A cysteine on an exposed strand of acylphosphatase, from the willistoni subgroup, offers its backbone for pairing with a binder. This strand and a neighbouring helix form the site for the nanobody described here. All structures and binding changes are a computer model's predictions, and none is measured.

Target sequence: MGIPDIRQLITLEFEVFGHVQGLNFTKDTRERCTKLGITGWVKNSKQGTIVGKMQGPKEEVEKMVTWISSEGPPGCQIDRCDLRCQSNLNRLDYKDFAIRF

Starting nanobody: QVQLQESGGGLVQAGGSLRLSCAASGSISNFILLGWYRQAPGKLRELVAAIFSGGSLKYADSVKGRFTISRDNAKNTVYLQMNSLKAEDTAVYYCNAILRGRGRIDHYWGQGTQVTVSS

Here is the predicted structure of the unmutated complex.
């Protein structure tokens, strides 16, 4: 039993617009979120965007927000990133970070 | 909304120096990233240098040690100092600002300025 982590947990939903599909965006997002201890899910949408939900410590989620809105995987071109339903959490709703279909 | 205008491009001999400027016509205080990209004919646009909101800097490997990104808050301007220029640096250079608003993060781009390095 370790010292409790008192970092604030947050949840948010995101949608990434641009030339973003077909470039391993979902795989790279899962890998990065898993490494950062962020749970949730990501998928390719029918509208050609990347959509998902992230839950975790605010600091780590903000690192992902920076990456999905500025860099993304090689070859993508990001035009806009929408962030929705951001709020504080007391506990995570997911056990891992998964790609959905 | 923000508009970005690049200046300072031109023709320069290899080994020379050039300073690009990017003037913003609106607030950039909520930036995630301020940066420079470049695109040569037949190639993909690539990141050259960036300033992140936390103050960290990022450079493409091909320009490290030769290029320096900076900003002047009073003039609302981002600079790219390019030293020891090489023919491979020939490209159109674009200023980029990524701004976080309420519930939305948008990319803004300038129209580009040509840099040509002659041997």
């Amino acid at each position: 039993m370790g010292i409790p982590d008192i970092r604030q947990l947050i949840t948010l939903e995101f949608e990434v617009f641009g030339h973003v599909q077909g470039l391993n965006f979902t795989k790279d997002t899962r890998e990065r979120c898993t490494k950062l201890g962020i749970t949730g899910w990501v998928k390719n949408s029918k509208q050609g965007t990347i959509v998902g939900k992230m839950q975790g410590p605010k600091e780590e989620v903000e690192k992902m927000v920076t990456w999905i809105s500025s860099e993304g995987p090689p070859g993508c071109q990001i035009d806009r990133c929408d962030l929705r339903c951001q709020s504080n959490l007391n506990r995570l709703d997911y056990k891992d970070f998964a790609i959905r279909f | 909304q923000v508009q970005l205008q690049e200046s300072g491009g031109g023709l320069v001999q290899a080994g020379g120096s050039l300073r690009l400027s990017c003037a913003a016509s609106g607030s950039i205080s909520n930036f995630i990233l301020l940066g420079w990209y470049r695109q040569a004919p037949g190639k993909l646009r690539e990141l050259v240098a960036a300033i992140f909101s936390g103050g960290s800097l990022k450079y493409a490997d091909s320009v490290k040690g030769r290029f320096t990104i900076s900003r002047d808050n009073a003039k609302n301007t981002v600079y790219l100092q390019m030293n020891s220029l090489k023919a491979e640096d020939t490209a159109v250079y674009y200023c980029n600002a990524i701004l976080r608003g309420r519930g939305r993060i948008d990319h803004y781009w300038g129209q580009g300025t040509q840099v040509t390095v002659s041997s």

Residues are numbered sequentially along each chain, not by an antibody scheme. At the start, the binder's CDR3 pairs with the backbone of target D79, C81 and L83, while CDR1 and CDR2 meet the helix. Every edit is made to the parent, the best nanobody so far.

## Design 1: F52Y and R100Y

In the binder, F52 in CDR2 rests on target T66, and R100 in CDR3 forms a salt bridge with target E62. With tyrosine at both positions, the design is expected to be a much weaker binder. It cannot be placed reliably on the target. Losing the charge pair may contribute, but the edits cannot be separated.

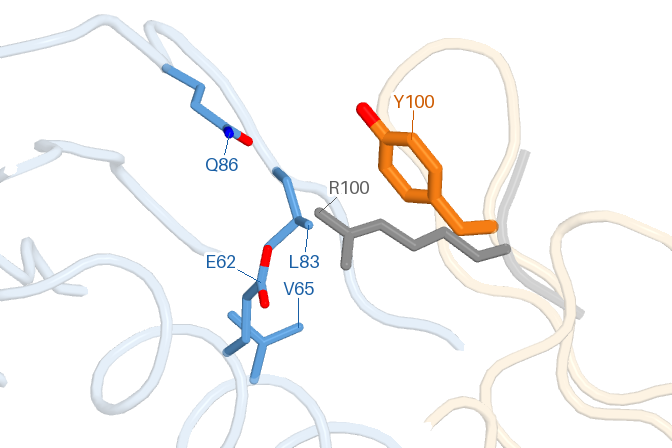
R100Y near target E62 and L83, with the old side chain gray, the new one orange and target residues blue. Only one of the repeated predictions is pictured each time, with dashes for its possible hydrogen bonds; a bond that most other predictions lack is treated as absent in the text.

## Design 2: R100Y and I105V

R100Y again replaces the partner of target E62, while I105V shortens a CDR3 residue that touches target S69 and L83 and pairs with the C81 backbone. A much weaker binder is expected. The binding geometry is again uncertain, and the shared edit casts suspicion on R100Y.

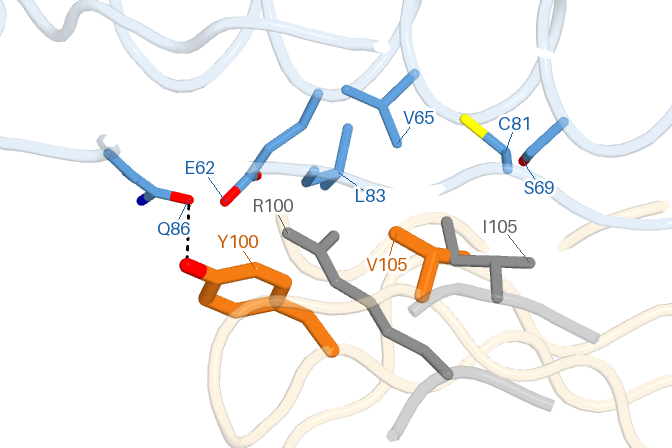
I105V and R100Y with target E62, S69, C81 and L83.

## Design 3: L33M

L33 in CDR1 only grazes target S70. With methionine there, the nanobody is expected to be a stronger binder, and it becomes the parent. M33 makes similarly faint contact, so the contacts do not explain the gain.

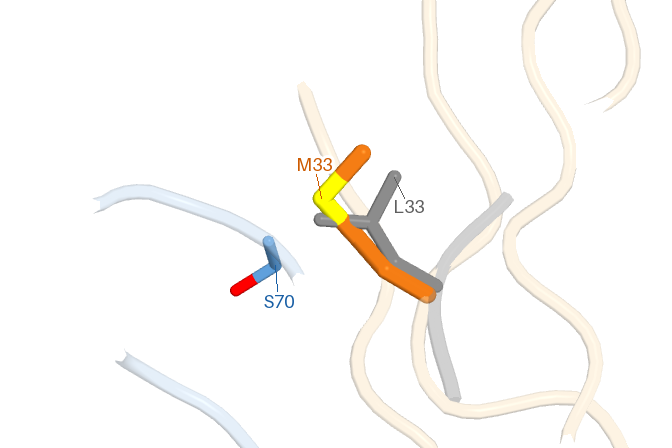
L33M beside target S70.

## Design 4: R100E and R104K

R100E reverses the charge facing target E62. R104K changes a CDR3 arginine lying against target R80, which is also positive. The result is expected to be a far weaker binder. K104 finds a salt bridge with target D82, but E100 loses its bridge and merely brushes target L83. The charge reversal probably outweighs the new pairing.

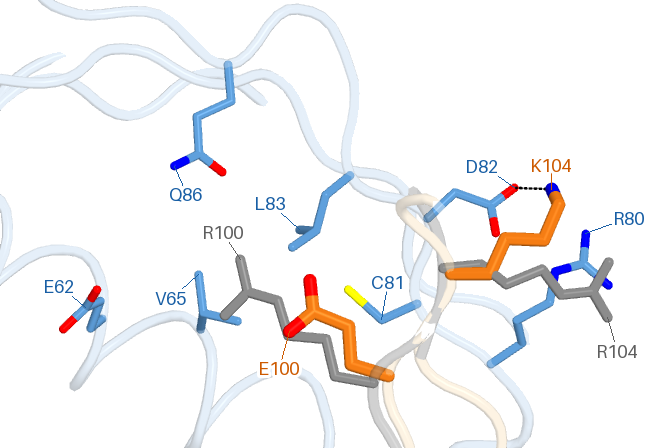
R104K and R100E with target E62, R80, D82 and L83.

## Design 5: F52L and R100M

These edits replace the ring on target T66 and the charge paired with target E62. The prediction is a much weaker binder. L52 hardly reaches T66, M100 settles against target L83, and binder D106 loses contact with target R80. The new hydrophobic contact apparently cannot cover the losses.

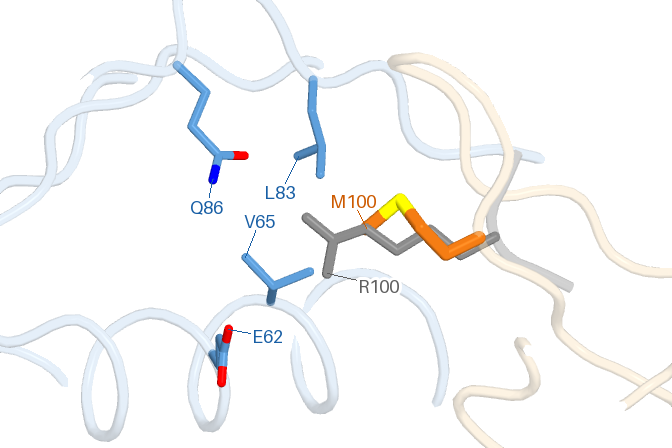
R100M with target E62, V65 and L83.

## Design 6: I98F

I98 in CDR3 sits against target S70. Enlarging it to phenylalanine is expected to give a much weaker binder. The ring reaches target S69, S70 and I78, but other CDR3 contacts disappear: I105 with target L83, D106 with target R80, and the H107 hydrogen bond to the target S69 backbone. The extra bulk seems to crowd the loop.

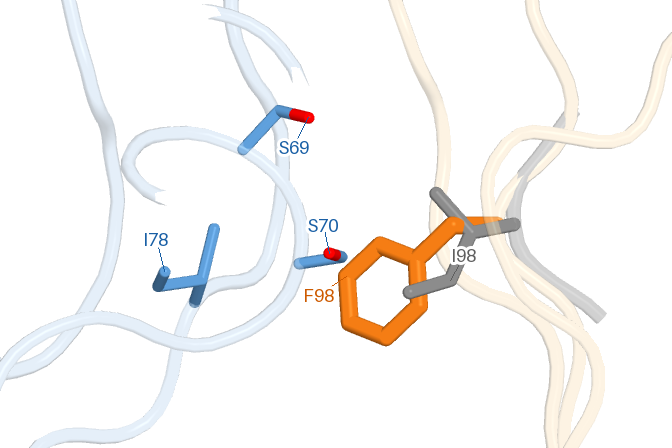
I98F with target S69, S70 and I78.

## Design 7: F52L and D106E

F52L removes the ring from target T66, and D106E lengthens a CDR3 residue touching target R80. This design is expected to be a weaker binder. E106 still meets R80 and binder R104 gains a salt bridge with target D82, but L52 has no lasting contact and binder I105 leaves target L83. The drop is smaller than in design 5, suggesting that R100M adds to the cost there.

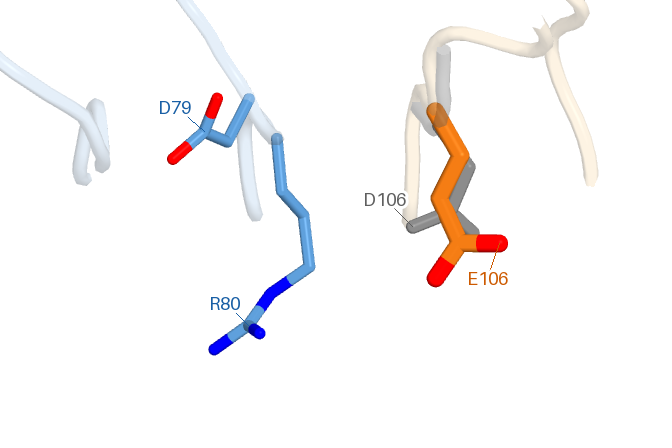
D106E beside target D79 and R80.

## Design 8: I32F and F52P

Both I32 in CDR1 and F52 lie against target T66. Replacing them with phenylalanine and proline yields what is expected to be a far weaker binder. F32 touches target V65 and T66, P52 makes no consistent contact, and binder K58 loses its salt bridge with target E71. Proline may disturb CDR2, although either edit could be responsible.

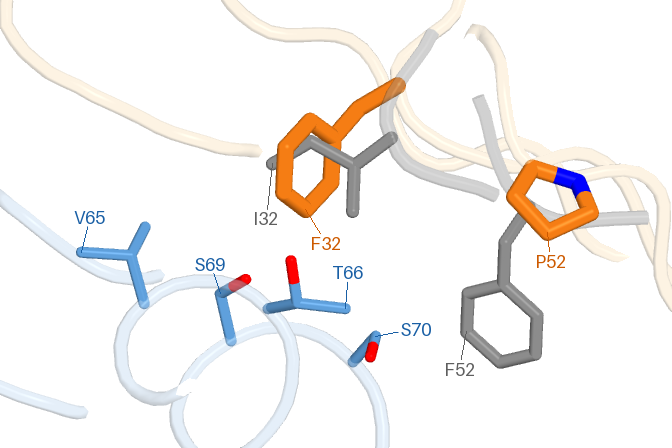
I32F and F52P with target V65, T66, S69 and S70.

## Design 9: R100S and H107Y

R100S removes the charge facing target E62. H107Y replaces a CDR3 histidine that nestles against target I78 and D79 and hydrogen-bonds to the backbone of S69, I78 and D79. A much weaker binder is predicted. No dependable arrangement of the complex emerges, plausibly because both edits disrupt polar contacts.

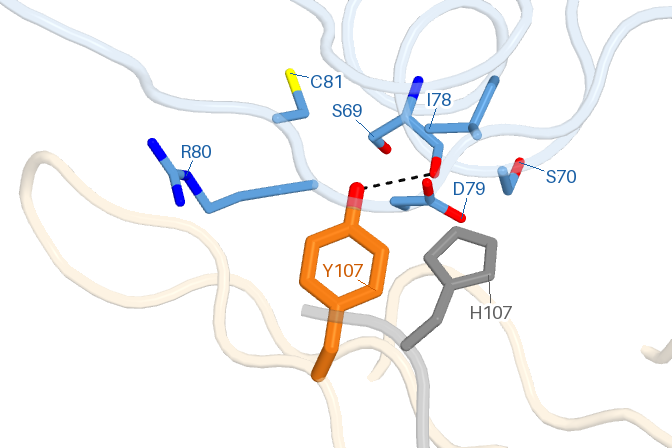
H107Y with target S69, S70, I78 and D79.

## Design 10: I98A and I105V

Both edits trim CDR3 side chains: I98 on target S70, and I105 on target S69 and L83. The design is expected to be a stronger binder and becomes the parent, keeping L33M.

A98 still touches S70, and V105 keeps S69 and the backbone bond to target C81, though not the L83 contact. Binder I32 moves from target T66 to S70, and D106 leaves target R80. Framework residues L44 and L47 now reach target G75 and E71, respectively. Smaller side chains may let the nanobody settle closer, but neither edit can take the credit alone.

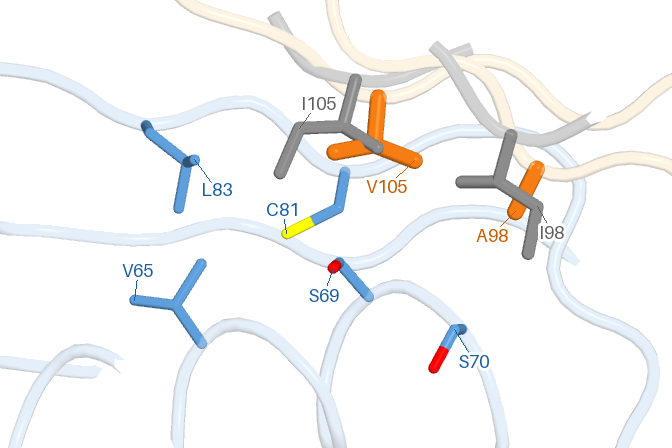
I105V and I98A with target S69, S70, C81 and L83.

## Design 11: I32V and V105I

I32V shortens a residue now touching target S69 and S70, while V105I restores isoleucine beside target S69 and C81. Binding is expected to stay about the same. V32 meets target T66 and I105 adds side-chain contact with target C81 and L83. Binder D106 regains target R80 as L44 loses target G75, so gains and losses may cancel.

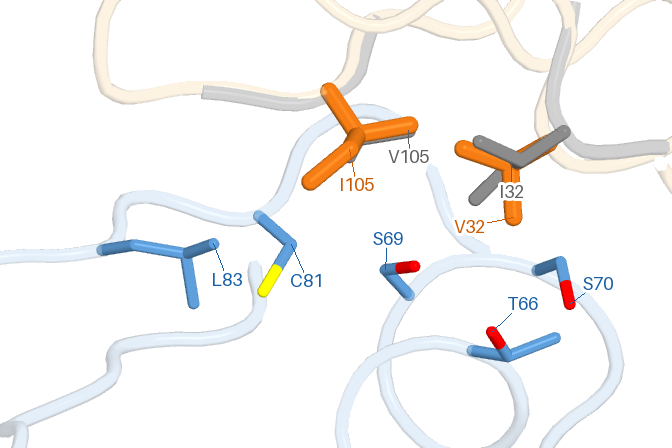
V105I and I32V with target T66, S69, C81 and L83.

## Design 12: M33S and F52A

In the parent, M33 leans on target S70 and F52 on target T66. Cutting them back to serine and alanine is expected to make a much weaker binder. S33 only skims S70, and A52 has no stable contact. The likely cost is lost packing along the helix.

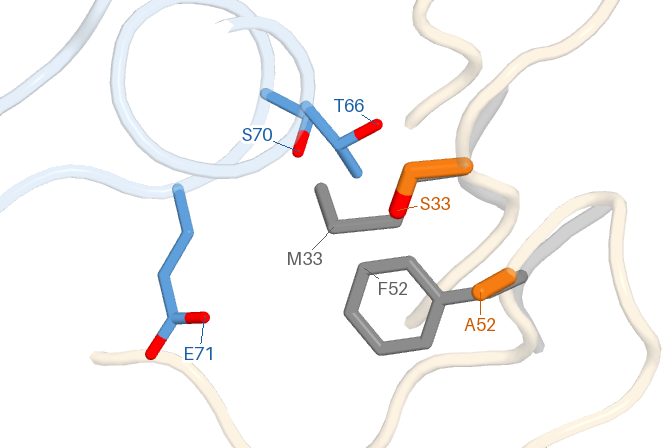
M33S and F52A with target T66, S70 and E71.

## Design 13: K58E

K58 in CDR2 lies against target E71 and forms a salt bridge with it. With this charge reversed, a far weaker binder is expected. The nanobody shifts, and E58 pairs with target K63. Binder I32 and M33 leave target S70 for E62 and T66, while L44 loses target G75. Repulsion from E71 probably drives the move to a poorer fit.

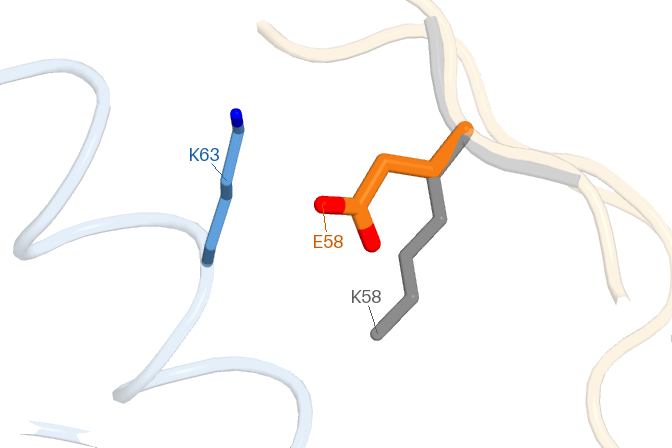
K58E near target K63, with the old binder laid onto the new pose.

## Design 14: F52V

Valine alone replaces the ring resting on target T66. The design is expected to be a weaker binder. V52 scarcely reaches T66, while binder I32 moves there from target S70. Binder M33 gains contact with target E71, and Y37 hydrogen-bonds to the target S70 backbone. These adjustments seem unable to replace the ring's broad surface.

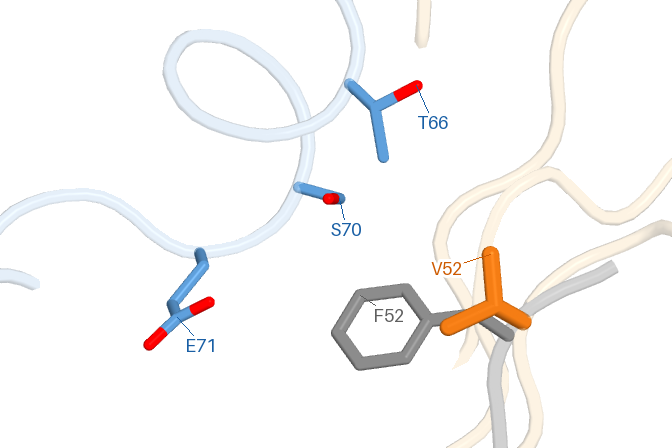
F52V with target T66, S70 and E71.

## Design 15: V105I and H107F

V105I enlarges the residue beside target S69 and C81. H107F replaces the histidine that touches target S70 and hydrogen-bonds to the S69, I78 and D79 backbone. Together they are expected to give a much weaker binder. The complex cannot be modelled reliably. Since V105I is tolerated in design 11, the likelier cause is phenylalanine, whose ring lacks histidine's hydrogen-bonding nitrogens.

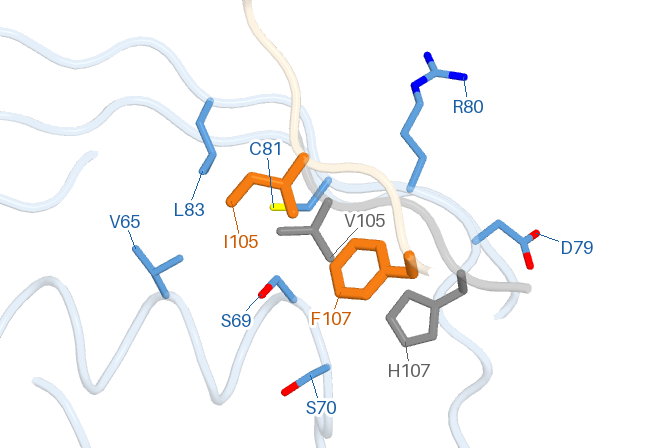
H107F and V105I with target S69, S70, D79 and C81.

## Design 16: G103R

G103 in CDR3 pairs with target L83, backbone to backbone. With arginine there, the design is expected to be about as strong a binder as the parent, which is retained. The backbone bond persists, and binder M33 picks up contact with target E71. The side chain probably matters little because the main chain makes the contact.

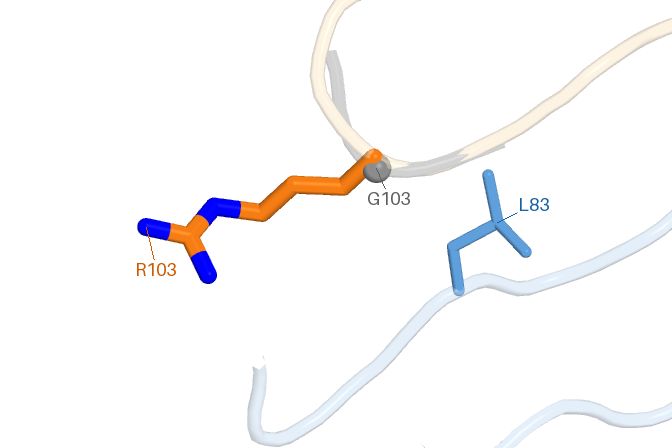
G103R beside target L83.

## What the target wants

The best overall is design 10, carrying L33M, I98A and I105V. It has a confidently predicted interface and is expected to be a much stronger binder than the starting nanobody.

Final sequence: QVQLQESGGGLVQAGGSLRLSCAASGSISNFIMLGWYRQAPGKLRELVAAIFSGGSLKYADSVKGRFTISRDNAKNTVYLQMNSLKAEDTAVYYCNAALRGRGRVDHYWGQGTQVTVSS

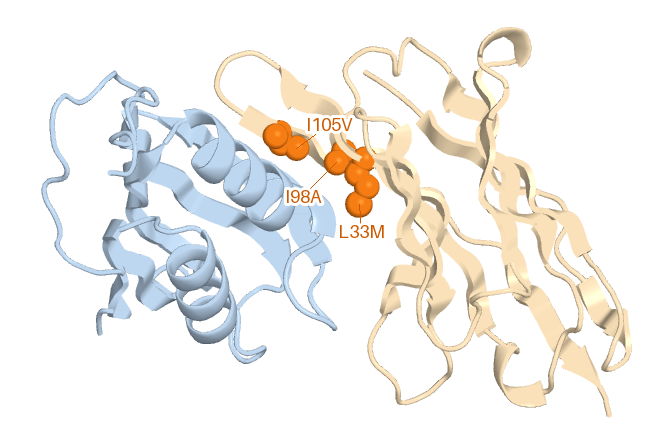
The final complex, with the target pale blue, the binder pale orange and the side chains from L33M, I98A and I105V as orange spheres.

The predictions favor a CDR3 whose backbone at positions 103, 105 and 107 pairs with target L83, C81 and D79. Position 103 accepts glycine or arginine, and 105 accepts valine or isoleucine. Histidine appears preferable to tyrosine or phenylalanine at 107, although it is never changed alone.

Against the helix, they favor methionine at binder position 33, phenylalanine at 52 over target T66, and a small residue at 98, where alanine does well in combination with V105. They also favor positive charges facing the helix's glutamates: binder K58 for target E71 and, judging only from paired edits, R100 for target E62.

The changes to avoid are bulk at binder position 98, a smaller side chain at 52, a negative charge at 58 and probably any loss of the positive charge at 100. In these predictions, new contacts do not make up for disturbing the salt bridges, the helix packing or the hydrogen bonds of H107.